# Fitting a helical minibinder to LppJ

The surface this minibinder covers on LppJ, a lipoprotein from Mycobacterium asiaticum, is a set of strands bordered by loops, with a mix of aromatic, aliphatic and charged side chains. All structures and binding effects here are computed predictions, not measurements.

Target sequence: MGAIFVSVDRLHATPADALSRADNVSDEQSRAQAVGAAGRVVDVAGLRPTTAGYLLMSCGGHEDPPYQGAIHLTFALPTEQRADTYFQTVAAALRSDGWIEGLPPGGHAYGSTLSKDGVTVILYRHDDNPGLGVLRLYGECRNTNDHRNDATGWVDVTSQVGLGR

Starting binder, 88 residues: GEREAIEALAKISGRVSYIANKLLHGKVASLKEAREFKEELKELRQQLIEIKKMNVESLELHYLILADDISFALDNIDAYEKYIEENQ

The predicted pose of the binder on its target:
Amino acid sequence: MGAIFVSVDRLHATPADALSRADNVSDEQSRAQAVGAAGRVVDVAGLRPTTAGYLLMSCGGHEDPPYQGAIHLTFALPTEQRADTYFQTVAAALRSDGWIEGLPPGGHAYGSTLSKDGVTVILYRHDDNPGLGVLRLYGECRNTNDHRNDATGWVDVTSQVGLGR
Amino acid sequence: GEREAIEALAKISGRVSYIANKLLHGKVASLKEAREFKEELKELRQQLIEIKKMNVESLELHYLILADDISFALDNIDAYEKYIEENQ
Repeated sequence: MGAIFVSVDRLHATPADALSRADNVSDEQSRAQAVGAAGRVVDVAGLRPTTAGYLLMSCGGHEDPPYQGAIHLTFALPTEQRADTYFQTVAAALRSDGWIEGLPPGGHAYGSTLSKDGVTVILYRHDDNPGLGVLRLYGECRNTNDHRNDATGWVDVTSQVGLGR
Repeated sequence: GEREAIEALAKISGRVSYIANKLLHGKVASLKEAREFKEELKELRQQLIEIKKMNVESLELHYLILADDISFALDNIDAYEKYIEENQ
């Protein structure tokens, strides 16, 4: 009896998720997920982006399918606040927007890692420019189109993730 | 030329992403493997420096991001080593 009522509630939460988890997504869907999520993070955390690049990235790093959308974004750090305190503020804002902080058991990453709806973000201070933070974003690993022999590179998407978009 | 630079950058990017992915998902088998990856990343950094000398203007964003990719992967290895030391 309880399963019937619980199932109804979960159906309202899952139909779009189930569709978005289809076996394959297009290149444009991978990009839309990554750019859209990056823009949401910028808005929620009040980041001040300086650069943003997009790449359709192999999930395993061998240039083989499947692929995920990936964002590399730099943002300005406030000059009057400690960077570690600022990153804690950013992480708190994301947690309030439903992001879950942490890595899977056994995972290790430099910086703060958060995830939501299959999207992972990692936040850290830029090694070579102490006035900048870096946000790395990885979309869902569901794009099975074959790009092994494409000589693709990072595409500038700075205007697509900025404040007020 | 530009084609050669793009192909070389893509190869470096693939290896760096592979190493970073293994670290992120806890799939590095040992400190020995992590240290081998560290040495590989240093070699890839040198290769990137050589490719940048080709001065292909259209690839400046690629150079910028890939340099950070390598630094980030090296930072991830440092984090892995620290984790292992603290949990032994």

Each design changes binder residues in the current lead, the best design so far.

## 1. Asn21 to Leu and Ile65 to Ser

Is this design a stronger or weaker predicted binder than the start?

Prediction: Far weaker. In the starting binder, Asn21 on helix 1 hydrogen-bonds to the backbone of target Cys59, while Ile65 on helix 3 rests against target His72 and Trp154. The new design cannot be placed reliably, so neither change can be singled out.

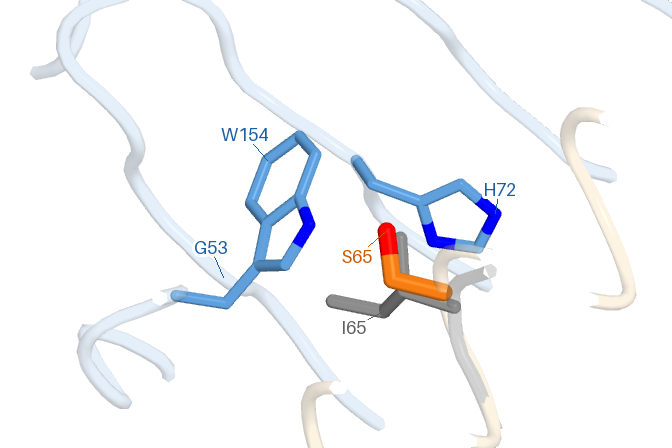
Ile65 to Ser, overlaid on the starting pose, with the old side chain gray, the new one orange, and target Gly53, His72 and Trp154 blue. Here and below, any dashes link polar atoms that lie close in one sampled model; the text goes by what most predictions agree on, which may be fewer bonds.

## 2. Ile65 to Val

Might Ile65 to Val be expected to bind more poorly?

Prediction: Yes. Valine still meets target His72 and Trp154, but the binder shifts. Being a carbon smaller, it probably fills the space against those rings less well.

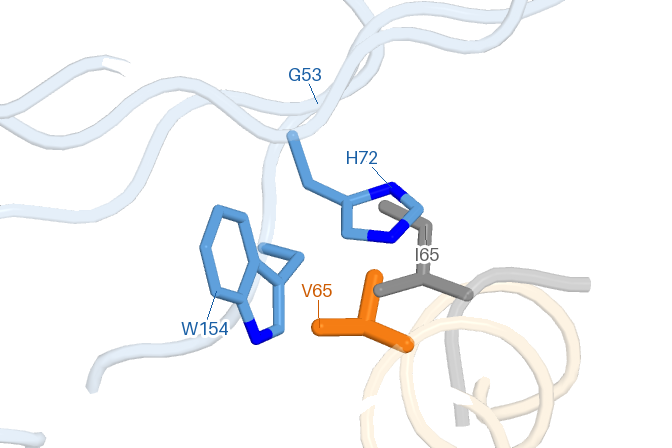
Ile65 to Val beside target Gly53, His72 and Trp154.

## 3. Tyr80 to His

How is modelled binding affected by Tyr80 to His?

Prediction: Hardly at all, and the current lead stays. On helix 3, tyrosine lies against target His108, which histidine only grazes. The binder shifts, bringing its His25 against target Arg10 and its Asn76 against target Tyr110, perhaps in compensation.

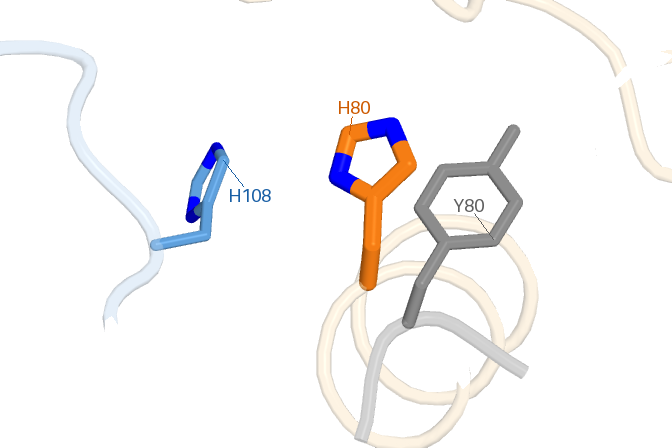
Tyr80 to His beside target His108.

## 4. Phe72 to Leu

Which better describes Phe72 to Leu: stronger predicted binding, or weaker?

Prediction: Much weaker. From helix 3, phenylalanine contacts target Tyr110, Ile122, Tyr124 and Arg136; leucine keeps only Tyr124. Binder Leu61 and Asp68 also lose packing against target Trp154 and His72, respectively. A broad, flat ring seems necessary to span this patch.

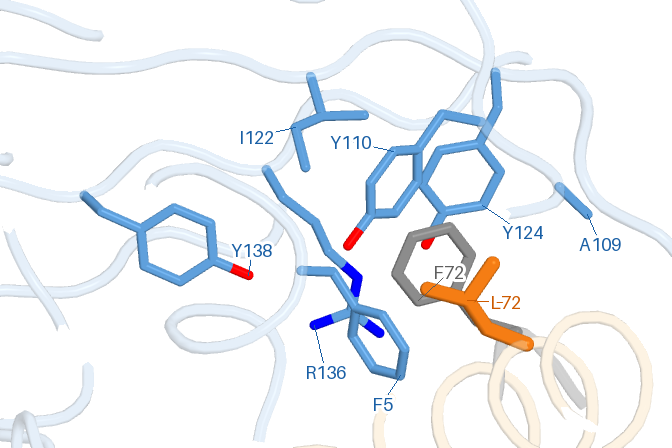
Phe72 to Leu among target Tyr110, Ile122, Tyr124 and Arg136.

## 5. His25 to Glu

Should we expect poorer binding from His25 to Glu?

Prediction: No; binding should be similar, and the change is not kept. This helix 1 histidine has no steady partner, and glutamate merely brushes target Pro105 and Gly107, suggesting a peripheral position.

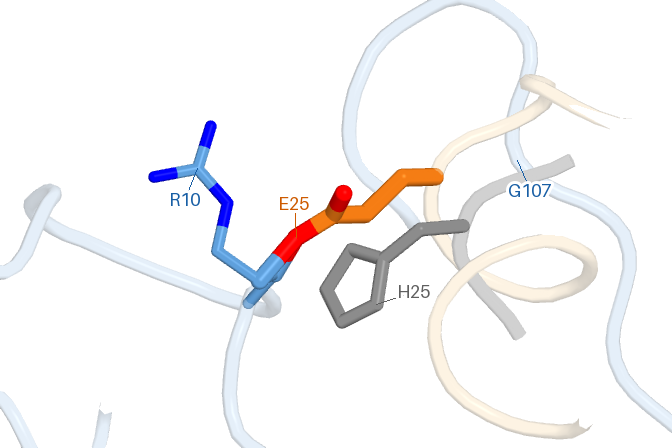
His25 to Glu with target Arg10 and Gly107.

## 6. Phe72 to Val

How does Phe72 to Val affect computed binding?

Prediction: Negatively. Of the ring's partners, the small valine retains only target Tyr124. Binder Asp68 loses packing against target His72, while binder Ser71 gains a hydrogen bond to target Asp127. The contacts do not clearly explain why valine costs less than leucine.

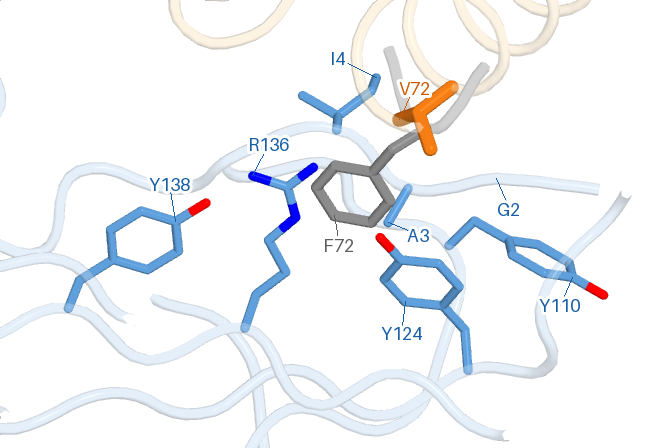
Phe72 to Val with target Tyr110, Tyr124 and Arg136.

## 7. Phe72 to Lys

Is Phe72 to Lys predicted to strengthen binding or weaken it?

Prediction: Weaken it greatly. Lysine reaches target Tyr110 and Tyr124 and forms a salt bridge with Asp127, but gives up Ile122 and Arg136. The binder shifts, and its Asp75 and Asn76 lose contacts with target Tyr110. A charge pair apparently cannot replace the ring's packing.

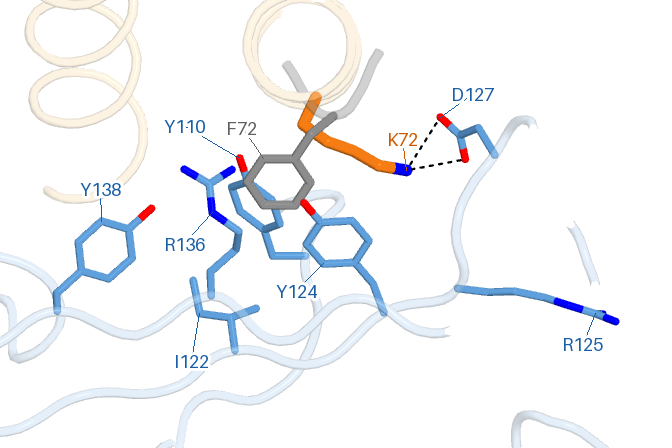
Phe72 to Lys with target Tyr110, Tyr124 and Asp127.

## 8. Ala79 to Val

Might Ala79 to Val be expected to impair binding?

Prediction: No; it should bind better, and it becomes the current lead. Alanine, on helix 3, only skims target Ala109 and Tyr110. Valine sits against Tyr110, its extra methyl groups probably closing a gap beside that loop residue.

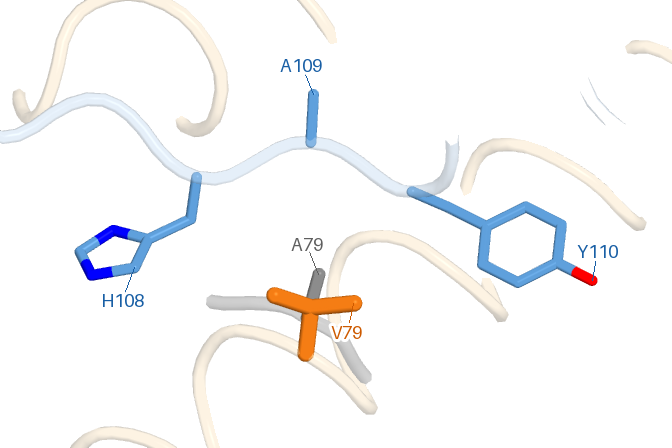
Ala79 to Val beside target His108, Ala109 and Tyr110.

## 9. Glu7 to Ile and Arg15 to Glu

How does modelled binding respond to these helix 1 changes?

Prediction: Positively, and both are carried forward. Neither original residue has a steady target contact. Now Ile7 makes nonpolar contact with target Ala151, and Glu15 leans on target His62 and hydrogen-bonds to it. Binder Gly14 adds a backbone-to-backbone hydrogen bond with the same histidine. Either change, or both, could account for the gain.

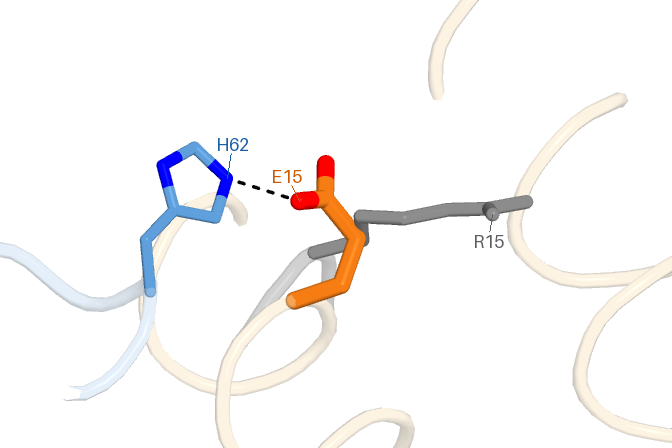
Arg15 to Glu beside target His62.

## 10. Tyr80 to Leu

Does Tyr80 to Leu give a stronger or weaker predicted binder?

Prediction: A weaker one. Leucine still contacts target His108, but the binder moves: its Leu23 loses a backbone hydrogen bond to His108, and its Leu24 leaves target Pro104. Since histidine is tolerated at position 80, a ring may suit this loop better than a branched chain.

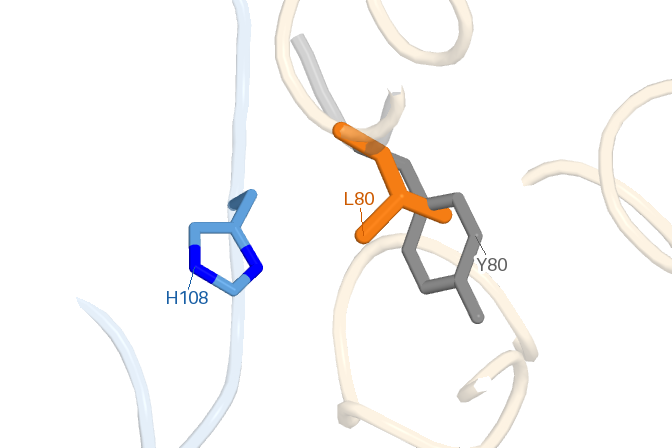
Tyr80 to Leu beside target His108.

## 11. Lys11 to Glu and Ile65 to Phe

Would you expect this pair to bind more poorly?

Prediction: Yes, far more poorly. Either residue at position 11, on helix 1, only grazes target Glu63. Phenylalanine keeps target His72 and Trp154 and adds Thr51, Ala52 and Gly53, yet binder Asn21 and Asp68 lose hydrogen bonds to target Cys59 and Tyr124, respectively. Extra bulk may unseat the binder, though repulsion between the glutamates could also contribute.

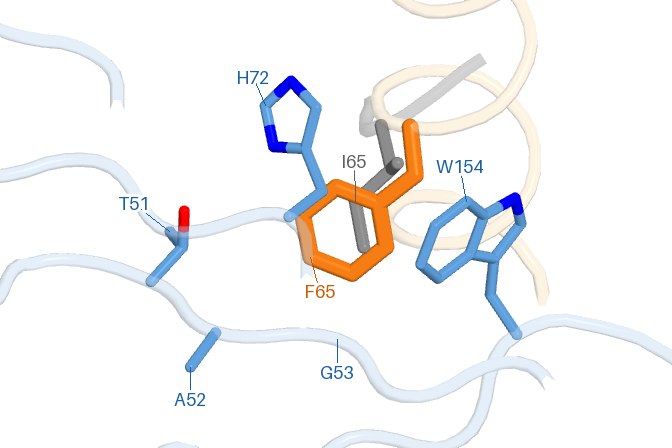
Ile65 to Phe with target Thr51, Ala52, Gly53, His72 and Trp154.

## 12. Asp68 to Glu and Phe72 to Asn

What do these helix 3 changes do to computed binding?

Prediction: They weaken it severely, leaving no reliable placement. In the current lead, Asp68 hydrogen-bonds to target His72 and Tyr124 and forms a salt bridge with Arg136. Lengthening it may strain that network, while the small, polar asparagine probably cannot supply the ring's packing. Their effects cannot be separated.

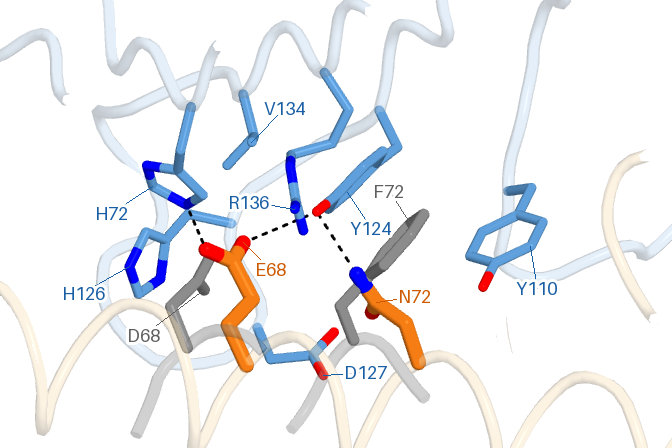
Asp68 to Glu and Phe72 to Asn with target His72, Tyr110, Tyr124 and Arg136.

## 13. Leu24 to His

Is predicted binding stronger or weaker with Leu24 to His?

Prediction: Neither; it is about equivalent, so leucine stays. Both side chains reach from helix 1 to target Pro104, suggesting that either offers enough surface for the proline ring.

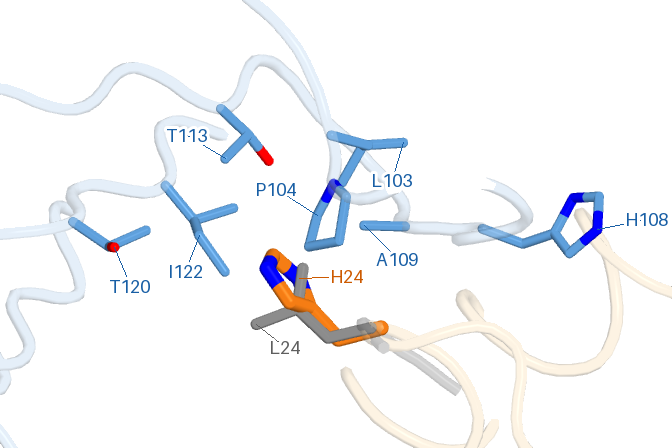
Leu24 to His with target Pro104, His108 and Ile122.

## 14. Phe72 to Ile

Is poorer binding to be expected from Phe72 to Ile?

Prediction: Yes, much poorer. Isoleucine holds target Tyr110 and Tyr124 but misses Ile122 and Arg136, and binder Leu24 loses target Pro104. Binder Ser71 gains a hydrogen bond to target Asp127, but neither that nor hydrophobicity seems to substitute for the ring's shape.

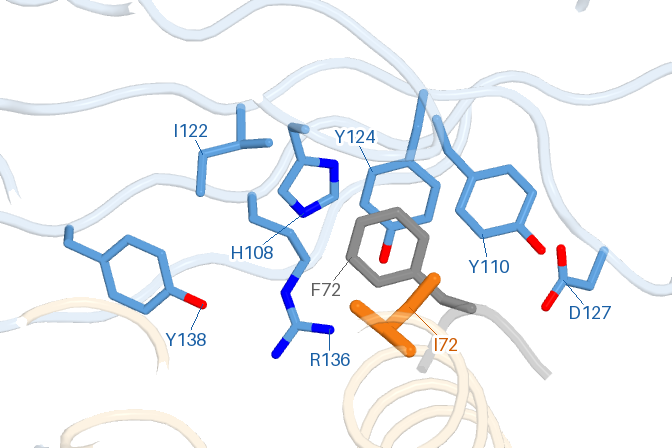
Phe72 to Ile among target Tyr110, Ile122, Tyr124 and Arg136.

## 15. Leu61 to Phe and Asp75 to Glu

How is modelled binding affected by this helix 3 pair?

Prediction: Negatively. Phenylalanine keeps leucine's contact with target Asp156 and adds Gly53 and Trp154. Glutamate, like aspartate, rests on target Tyr110 near the negative Asp127. Meanwhile, helix 1 loses backbone hydrogen bonds to target His62 and Cys59, which may outweigh the added packing. Which change is responsible is unclear.

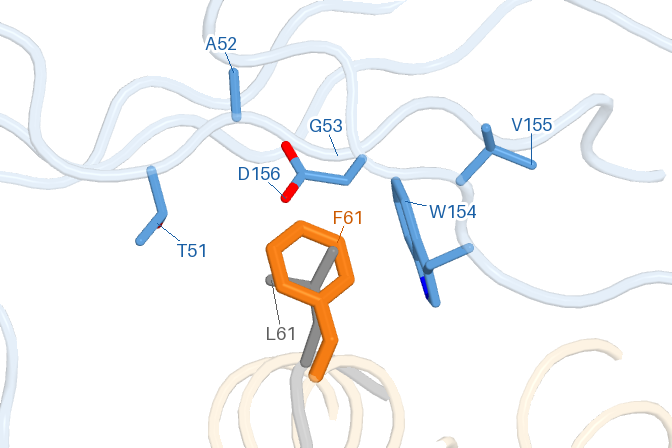
Leu61 to Phe with target Gly53, Trp154 and Asp156.

## 16. Asn21 to Leu

Which better describes Asn21 to Leu alone: a stronger predicted binder, or a weaker one?

Prediction: A stronger one, which becomes the current lead. Leucine trades the hydrogen bond to target Cys59 for packing against Tyr138, and binder Leu24 gains target Ile122 and Tyr138. A hydrophobic cluster plausibly explains the gain. This also points to Ile65 to Ser as the problem in design 1, although the surrounding sequence differs.

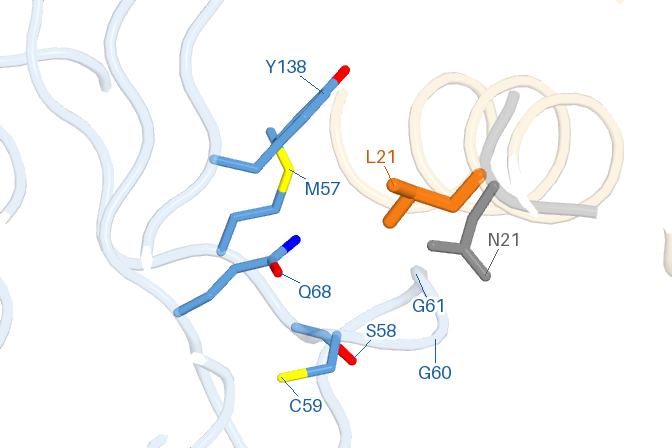
Asn21 to Leu with target Cys59, Gln68 and Tyr138.

## 17. Leu21 to Arg

Might Leu21 to Arg be expected to bind less well?

Prediction: Yes. Arginine hydrogen-bonds to target Gln68 and the Cys59 backbone but abandons Tyr138. Binder Ser17 and Tyr18 also lose target Met57 and Gly61, respectively. As with asparagine, polar bonds here seem worth less than nonpolar packing.

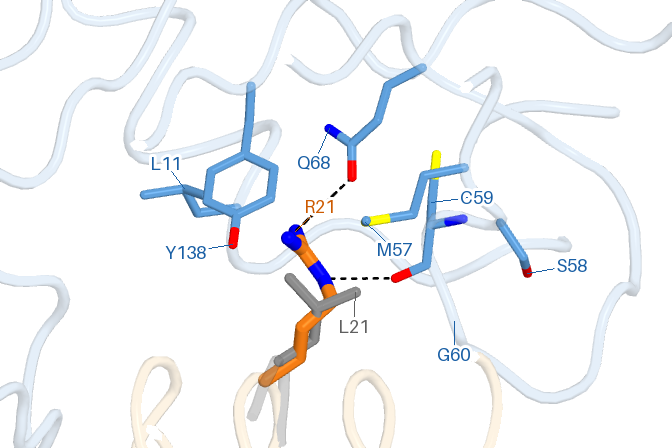
Leu21 to Arg with target Met57, Cys59, Gln68 and Tyr138.

## 18. Leu24 to Val

How does Leu24 to Val affect computed binding?

Prediction: Negatively. Leucine touches target Pro104, Ile122 and Tyr138, and its backbone hydrogen-bonds to that of His108. Valine keeps only Ile122, and the binder shifts. It is probably too short to bridge loop and strands.

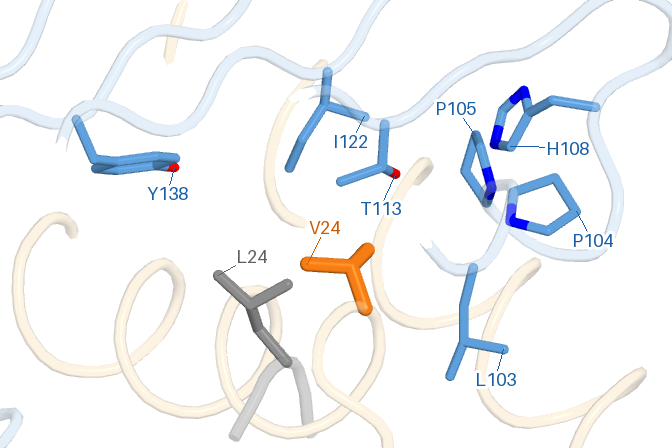
Leu24 to Val with target Pro104, His108, Ile122 and Tyr138.

## What LppJ asks of a binder

Design 16 is the best overall, combining Glu7 to Ile, Arg15 to Glu, Asn21 to Leu and Ala79 to Val. It is predicted to bind far better than the start, with a confidently modelled interface.

Final sequence: GEREAIIALAKISGEVSYIALKLLHGKVASLKEAREFKEELKELRQQLIEIKKMNVESLELHYLILADDISFALDNIDVYEKYIEENQ

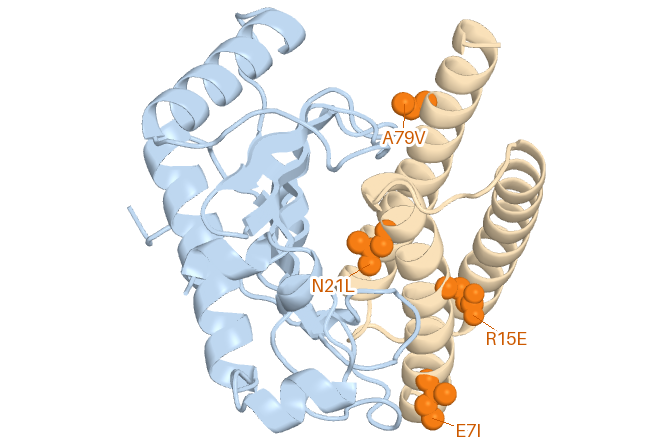
The final complex, with the target pale blue, the binder pale orange and the changed side chains as orange spheres.

On binder helix 3, the predictions favor phenylalanine at 72, spanning target Tyr110, Ile122, Tyr124 and Arg136, and isoleucine at 65 against target His72 and Trp154. Valine at 79 and a ring at 80 suit the target's His108 to Tyr110 loop. Binder Asp68 and Asp69 pair with target Arg136, though neither is tested alone.

On helix 1, they favor leucine at 21 against target Tyr138 and a side chain at 24 long enough to reach target Pro104. Binder Ile7 and Glu15 are favored together, although only Glu15 keeps a steady contact in the final model.

The predictions discourage replacing the binder's Phe72 with aliphatic or polar residues, trimming positions 24 or 65 to valine, and adding bulk or hydrogen bonds at the expense of contacts elsewhere.